Side-chain swaps in a minibinder for a DUF1149 family protein

The target is a DUF1149 family protein: MDFEKQTPVTVQSFHYDLVDEGVAAKSEVNPGIRKLDVSGDDEHSEEEGSYYDVAVFFDVIPAPAEFEVSGAIHQIVQIKNYHGDGTDISNADWQLLSRPLVEYIETLTYEVTQVTFDKPVNLNFKAEF

The starting binder is: MRVLRPVYDYYITLVAVIPLSDDPDDVIKVFEFQDRNGKVIGKKVVDPDGNSETVWFRKPRRLR

Predicted complex (target, then binder):
Amino acid sequence: MDFEKQTPVTVQSFHYDLVDEGVAAKSEVNPGIRKLDVSGDDEHSEEEGSYYDVAVFFDVIPAPAEFEVSGAIHQIVQIKNYHGDGTDISNADWQLLSRPLVEYIETLTYEVTQVTFDKPVNLNFKAEF
Amino acid sequence: MRVLRPVYDYYITLVAVIPLSDDPDDVIKVFEFQDRNGKVIGKKVVDPDGNSETVWFRKPRRLR
């Protein structure tokens, strides 16, 4: 799959909260897609593919439980020679589309935990996709 | 610069990949259709052959 980034990665929301000891771990990292309407916009031609808002919705409590990070992050892309709804995209291609967003979640978590613990936490979502 | 708007009022979110064998392509994909508040308005299941079934809990709305 070939795609062109139209915007930088953009954080819609990012929540960091301390959680009590004994809270169950969770690792919900769900990529999503929605097609964008470019009709009436001369600057966005669909000739080479449709435009999409690619998002990752996340809610993560690592084991052992010390904090929760949750939110939504997104990026607009043009997916070359593609006009579908995303349900016929391979699992490998879903990972390619979501990778820049997941990496940014890892970076934000690293930075926040660096100022709240003795050392930063790297969630390493690459091993979990 | 115009703000690009979505065609529909939902995201299509990949919520599960269920392996059926050791073949990495032999999976069932489970999608949820979620509005901007995260409320699930439908579900779609796609098998490895591309056959799918879709159930809507609420009619999707075309925003354009």

Every structure and every effect on binding described here is computed, not measured.

Problem: What do L14F and V17I, both in the binder's second strand, do to the starting design?

Solution: Predicted binding is essentially unchanged. Phe14 keeps leucine's backbone hydrogen bond to target Pro31 and its packing against Trp94, and adds contact with Asn91. Binder residue 17 only grazes target Asn91 either way. The start remains the working design, on which variants are built.

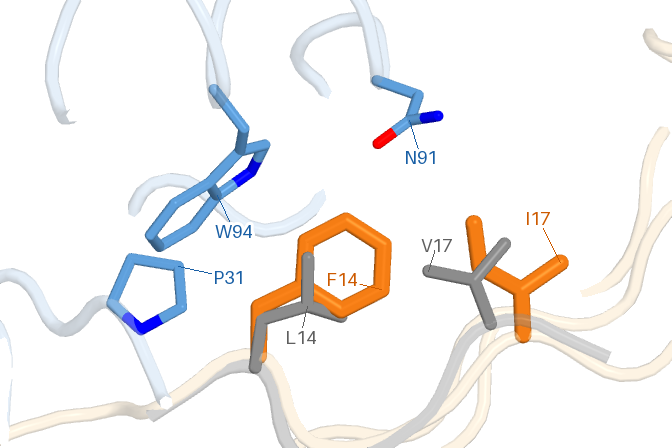
L14F and V17I, with old side chains in gray, new ones in orange, and target Pro31, Asn91 and Trp94 in blue. In every panel, a dashed line is a polar contact in that particular model; the discussion ignores those that don't recur across predictions.

Problem: How does V46L, in the fourth strand, fare?

Solution: It ranks worse and is dropped. Both side chains merely brush target Thr87, but binder Lys44 loses its salt bridge to target Asp85, so the longer leucine may disturb its neighbor.

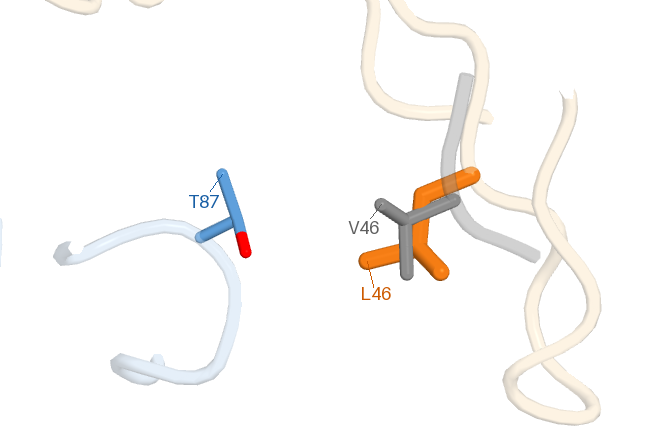
V46L beside target Thr87.

Problem: What follows from Y11T in the second strand?

Solution: Computed binding goes up, and Thr11 enters the working design. Tyrosine lay against target Ile33, Arg34, Asp53, Ala55 and Phe57, hydrogen bonding to Arg34 and Asp53. Threonine touches just Gly32, Ile33 and Phe57. The gain may reflect its preference for strands, or binder Arg2's new contacts with target Gln6, Asp42 and Tyr51.

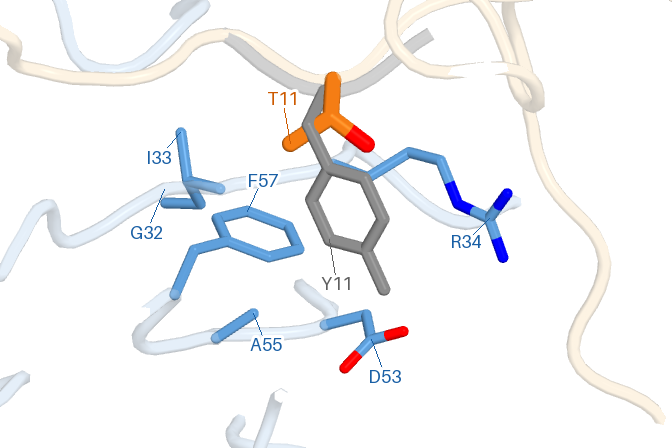
Y11T among target Gly32, Ile33, Arg34, Asp53, Ala55 and Phe57.

Problem: What happens with L4F in the first strand and V7K in the following loop?

Solution: The variant ranks about the same and is not kept. Phe4 covers target Leu36, Val38, Tyr51 and Ile76 as leucine did, and also reaches Gln6. Lys7 preserves valine's backbone bond to target Lys35, though it brings like charges together.

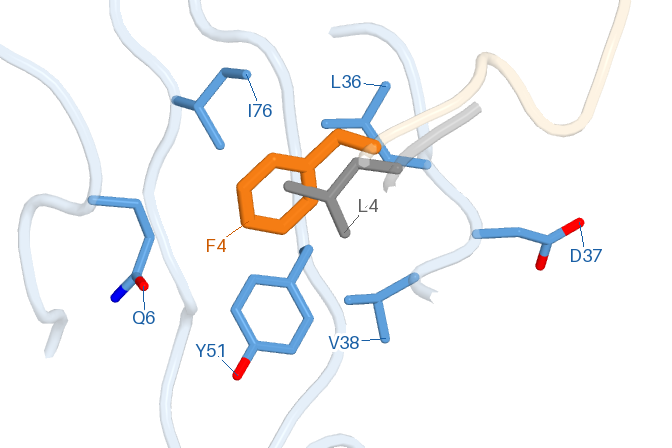
L4F with target Gln6, Leu36, Val38, Tyr51 and Ile76.

Problem: Do K29R in the third strand and T54V in the fifth change anything?

Solution: Computed binding holds steady, so neither is adopted. Like lysine, Arg29 donates a hydrogen bond to the backbone of target Ile89, and it also leans on Asn91. Binder residue 54 has no lasting target contact in either form.

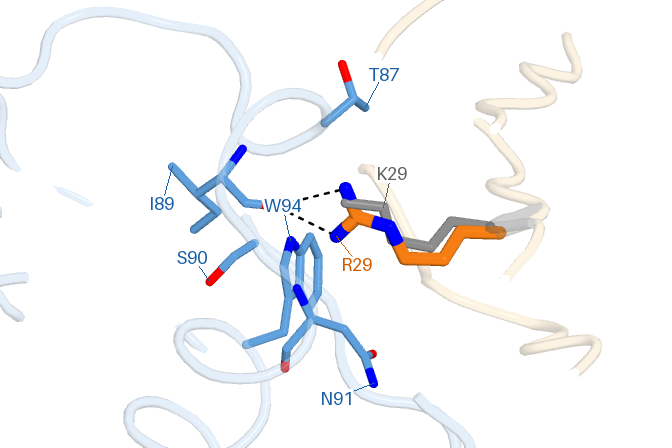
K29R near target Ile89, Ser90 and Asn91.

Problem: How does R2E, a charge reversal in the first strand, turn out?

Solution: It is predicted to be harmful, and Arg2 stays. Arginine hydrogen bonded to target Gln6 and rested against Asp42 and Tyr51, whereas glutamate finds no stable partner. Binder Val3 also loses its backbone pairing with target Ser39. The acidic target loop around Asp42 probably repels the new charge.

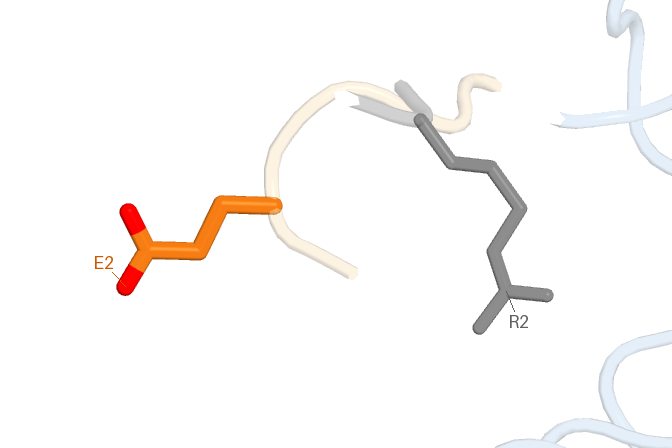
R2E, with the old binder laid onto the new pose.

Problem: What comes of pairing the loop swap V7A with T11Y?

Solution: Predicted binding is reduced, and both are discarded. Ala7 retains the backbone bond to target Lys35 but gives up valine's packing on Lys35, Leu36 and Asp37. Tyr11 regains its earlier contacts and adds target His74. Tyrosine already ranked below threonine here, so either swap could contribute.

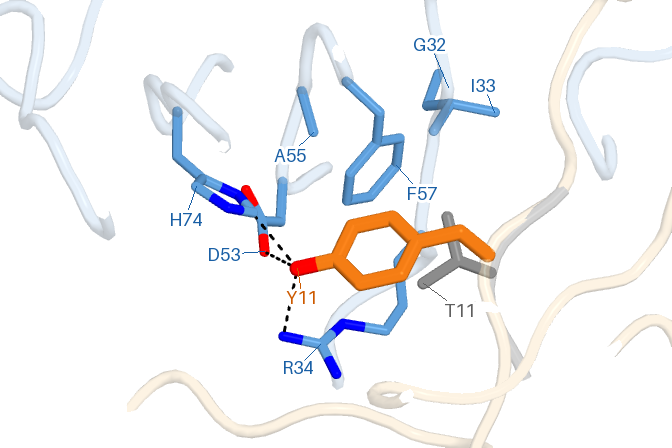
T11Y with target Arg34, Asp53, Phe57 and His74.

Problem: Where does V15M, in the second strand, rank?

Solution: It comes out about level and is not taken up. Methionine settles against target Asn30, which valine hardly reached, and binder Leu14 gains a backbone bond to that residue. Binder Arg2 loses contacts, possibly offsetting these gains.

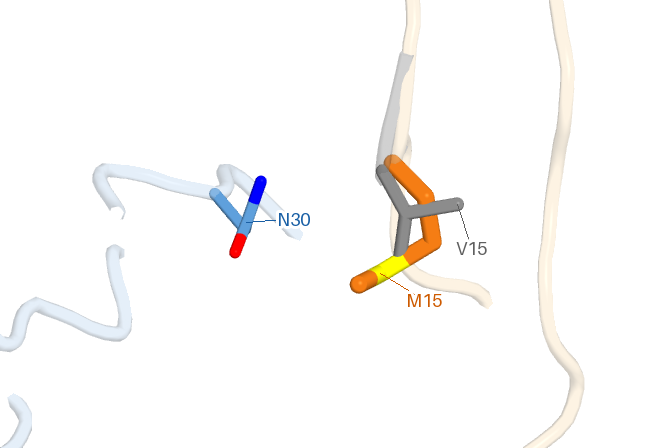
V15M beside target Asn30.

Problem: What is the effect of Y10Q and T11E, where a loop enters the second strand?

Solution: Computed binding goes down, so the pair is dropped. Binder residue 10 only skims target Arg34 before and after. Glu11 forms a salt bridge with Arg34 and bonds to the Ile33 backbone, but loses threonine's packing on target Gly32 and Ile33. The bridge may not repay the cost of partly burying a charge.

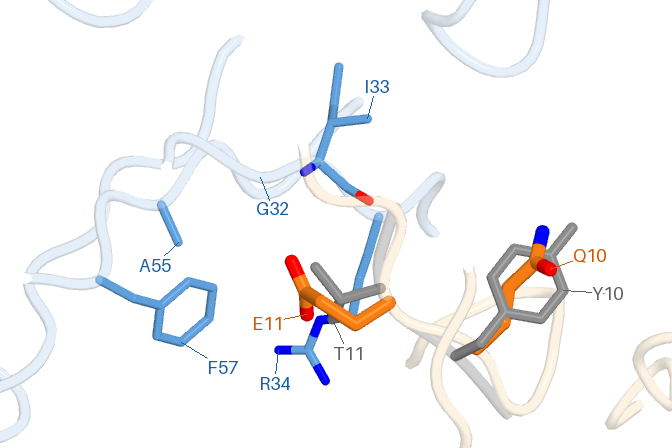
T11E and Y10Q near target Gly32, Ile33, Arg34 and Phe57.

Problem: How does the design respond to I12Y in the second strand and K44L in the fourth?

Solution: It ranks far worse, and neither is kept. Ile12 paired with the backbone of target Ile33 and touched Asp85, while binder Lys44 bonded to target Asp85 and Thr87. The variant cannot be placed reliably on the target, so no new contacts explain the loss.

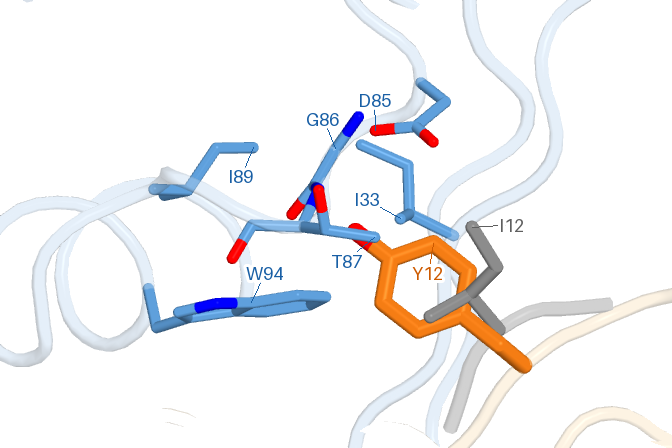
I12Y with target Ile33, Asp85, Gly86 and Thr87.

Problem: What about T13S in the second strand together with K29Y?

Solution: Predicted binding is sharply reduced, and the variant is set aside. Ser13 loses threonine's packing on target Asn30. Tyr29 trades lysine's bond to the target Ile89 backbone for one to Asn91, and binder Arg2 loses contacts. Serine's weaker strand preference or the lost Ile89 bond could be responsible.

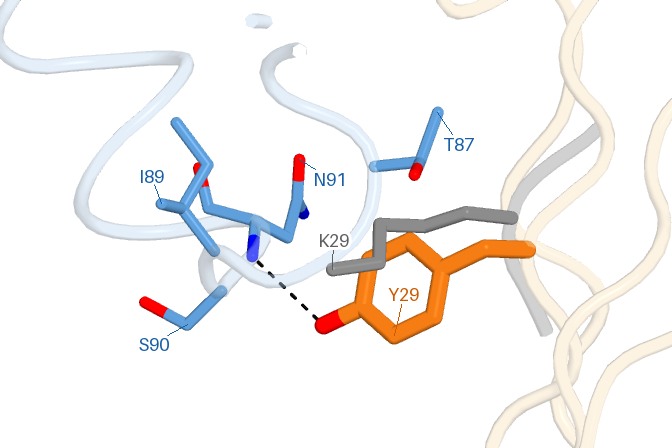
K29Y near target Thr87, Ile89, Ser90 and Asn91.

Problem: What results from T13V and the loop swap D25E?

Solution: Predicted binding is improved, and both join the working design. Val13 rests on target Phe57, where threonine touched Asn30. Asp25 had no steady partner, but the longer Glu25 reaches target Ser90 and Asn91 and hydrogen bonds to the backbone of Asn91 and Ala92. Either the nonpolar packing or the added reach could explain the gain.

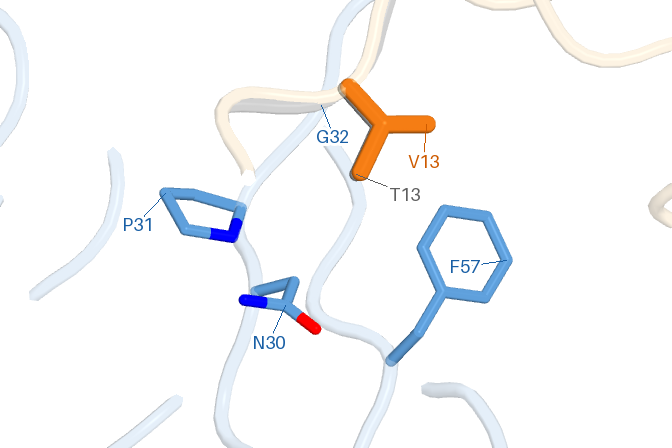
T13V with target Asn30, Pro31, Gly32 and Phe57.

Problem: How do L4R and, in the binder's tail, L63R perform?

Solution: The variant ranks worse, so both leucines stay. Leu4 nestled among target Leu36, Val38, Tyr51 and Ile76, but Arg4 holds only Ile76, suggesting that this greasy patch disfavors charge. Binder residue 63 loses just a faint touch on target Arg34.

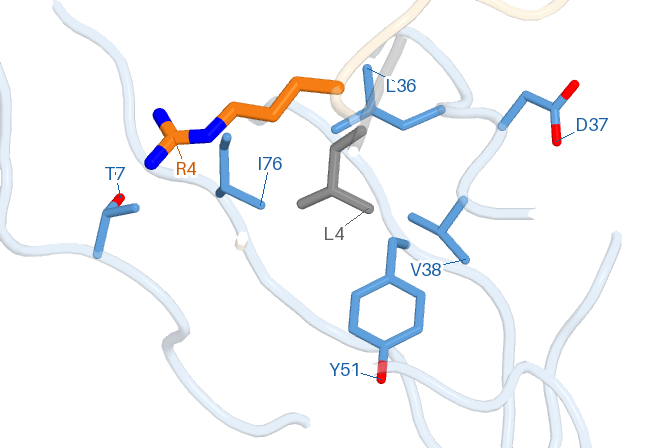
L4R with target Leu36, Val38, Tyr51 and Ile76.

Problem: What do R5N, in the first strand, and K29I do together?

Solution: Computed binding goes down steeply, and neither is retained. Arg5 paired with the backbone of target Asp37, and Lys29 bonded to that of target Ile89. Isoleucine's side chain cannot donate such a bond, but the variant has no trustworthy modelled position, so the cause is uncertain.

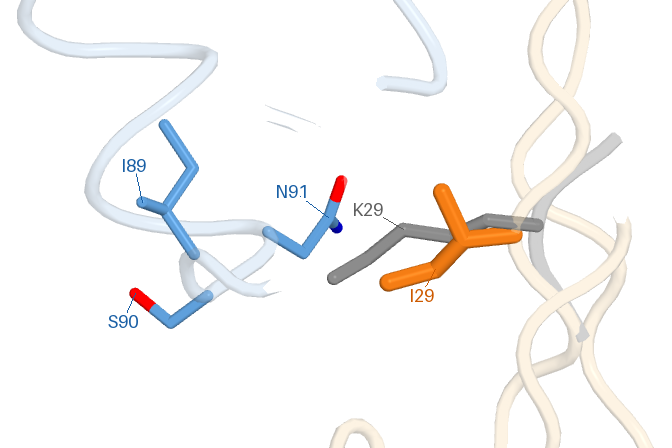
K29I laid onto the earlier design's pose, near target Ile89, Ser90 and Asn91.

Problem: How do the adjacent swaps T11W and I12L fare?

Solution: They are predicted to be helpful and pass into the working design. Trp11 keeps threonine's contacts and spreads over target Arg34, Asp53 and Ala55. Leu12 preserves the backbone bond to target Ile33, while its packing moves from Asp85 to Ile33, Gly86 and Thr87. Burying more surface plausibly helps, though neither swap is tested alone.

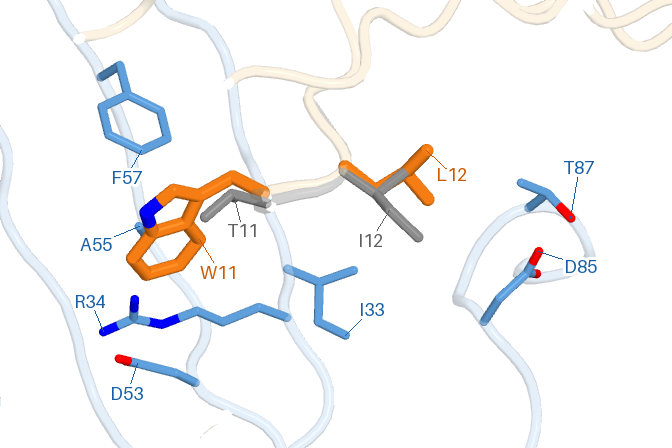
T11W and I12L with target Ile33, Arg34, Asp53, Phe57 and Thr87.

Problem: What happens when L4Y accompanies W11Y?

Solution: Predicted binding is about the same, and the working design stands. Tyr4 covers the same target patch as leucine. Tyr11 loses target Gly32 but hydrogen bonds to Arg34 and Asp53. Given its earlier showing, tyrosine's effect at position 11 may depend on the surrounding sequence, or Tyr4 may compensate.

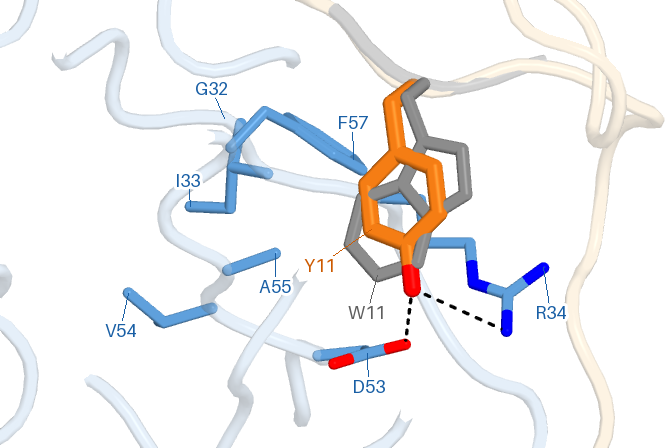
W11Y among target Gly32, Ile33, Arg34, Asp53 and Phe57.

Problem: What is the outcome of W11D with R64Y at the binder's C terminus?

Solution: The variant ranks far worse and is dropped. Asp11 holds none of tryptophan's contacts, and the binder shifts. Arg64's salt bridge to target Asp37 disappears, and Tyr64 lands on target Ile33, Asp53 and Phe57, where tryptophan sat. That surface seems to prefer a ring to a small acid.

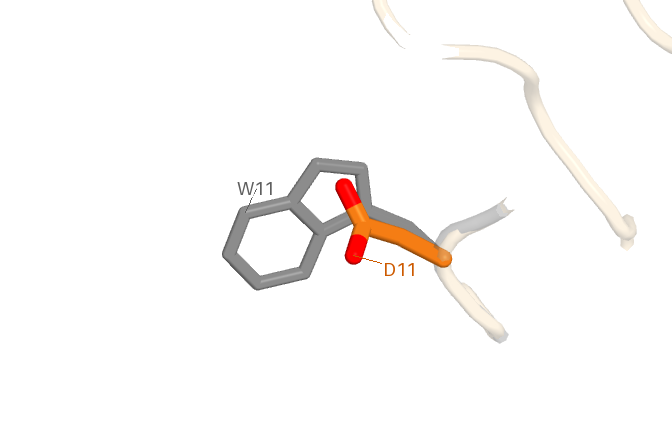
W11D, with the old binder overlaid on the new pose.

Problem: Does R2K, in the first strand, make a difference?

Solution: It is predicted to be harmless but no better, so Arg2 stays. Lysine still touches target Tyr51, though it lacks arginine's hydrogen bonds and salt bridge to target Asp42. Set beside R2E, this suggests that avoiding negative charge matters more than those particular bonds.

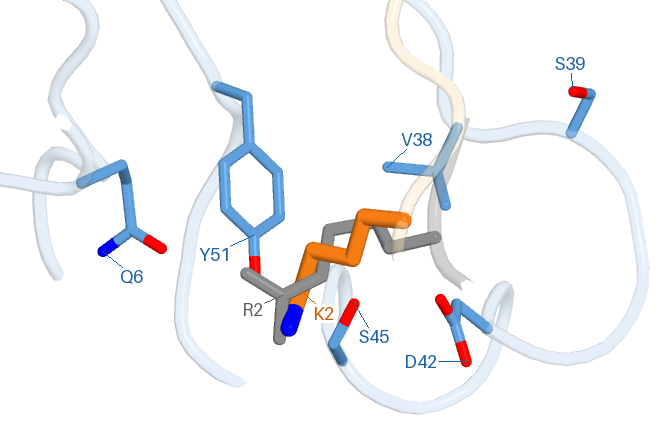
R2K near target Gln6, Val38, Asp42 and Tyr51.

Problem: What do L12A and K44A do to the working design?

Solution: Computed binding hardly moves, and the swaps are not adopted. Ala12 loses leucine's packing but keeps the backbone bond to target Ile33. Ala44 no longer reaches target Thr87, which binder Phe33 now touches, perhaps filling in.

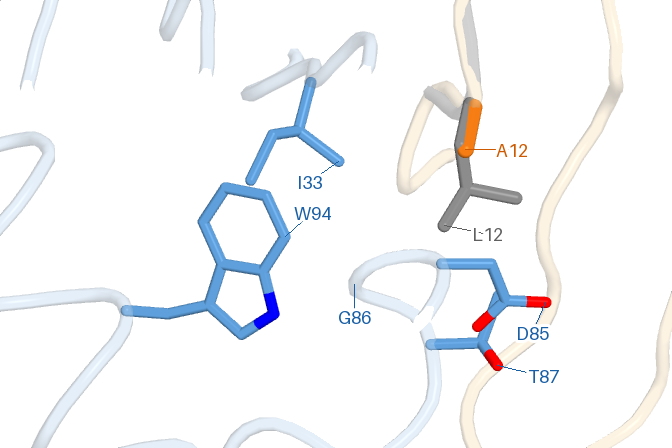
L12A with target Ile33, Gly86 and Thr87.

The best design overall carries Y11W, I12L, T13V and D25E and ranks far better than the start, with a confidently predicted interface: MRVLRPVYDYWLVLVAVIPLSDDPEDVIKVFEFQDRNGKVIGKKVVDPDGNSETVWFRKPRRLR

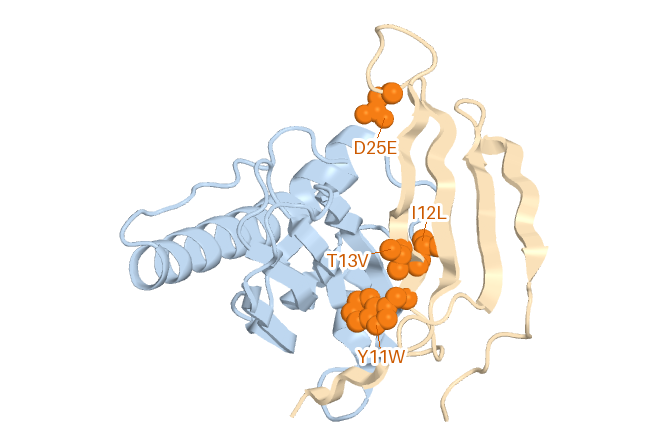
The final complex, with the target pale blue, the binder pale orange and the side chains changed from the start as orange spheres.

The predictions favor a binder that pairs with the target's strand backbone, joining binder residues 3, 5, 7, 12 and 14 to target Ser39, Asp37, Lys35, Ile33 and Pro31. Along that edge, they favor arginine or lysine at position 2, near the target's acidic loop, and leucine or an aromatic ring at 4, on the patch around target Leu36. Tryptophan at 11 and valine at 13 cover target Phe57, though each arrived with a partner swap. Size alone is not the rule at 11, since threonine outranked tyrosine.

Beyond those strands, the favored designs have glutamate at 25 reaching the backbone of target Asn91 and Ala92, lysine or arginine at 29 bonding to target Ile89, and nonpolar residues at 14 and 31 against target Trp94. Positions 12 and 44 tolerate alanine. The predictions argue directly against glutamate at 2 and leucine at 46. On the weaker evidence of paired swaps, they also discourage acids at 11, arginine at 4, tyrosine at 12, serine at 13, and tyrosine or isoleucine at 29.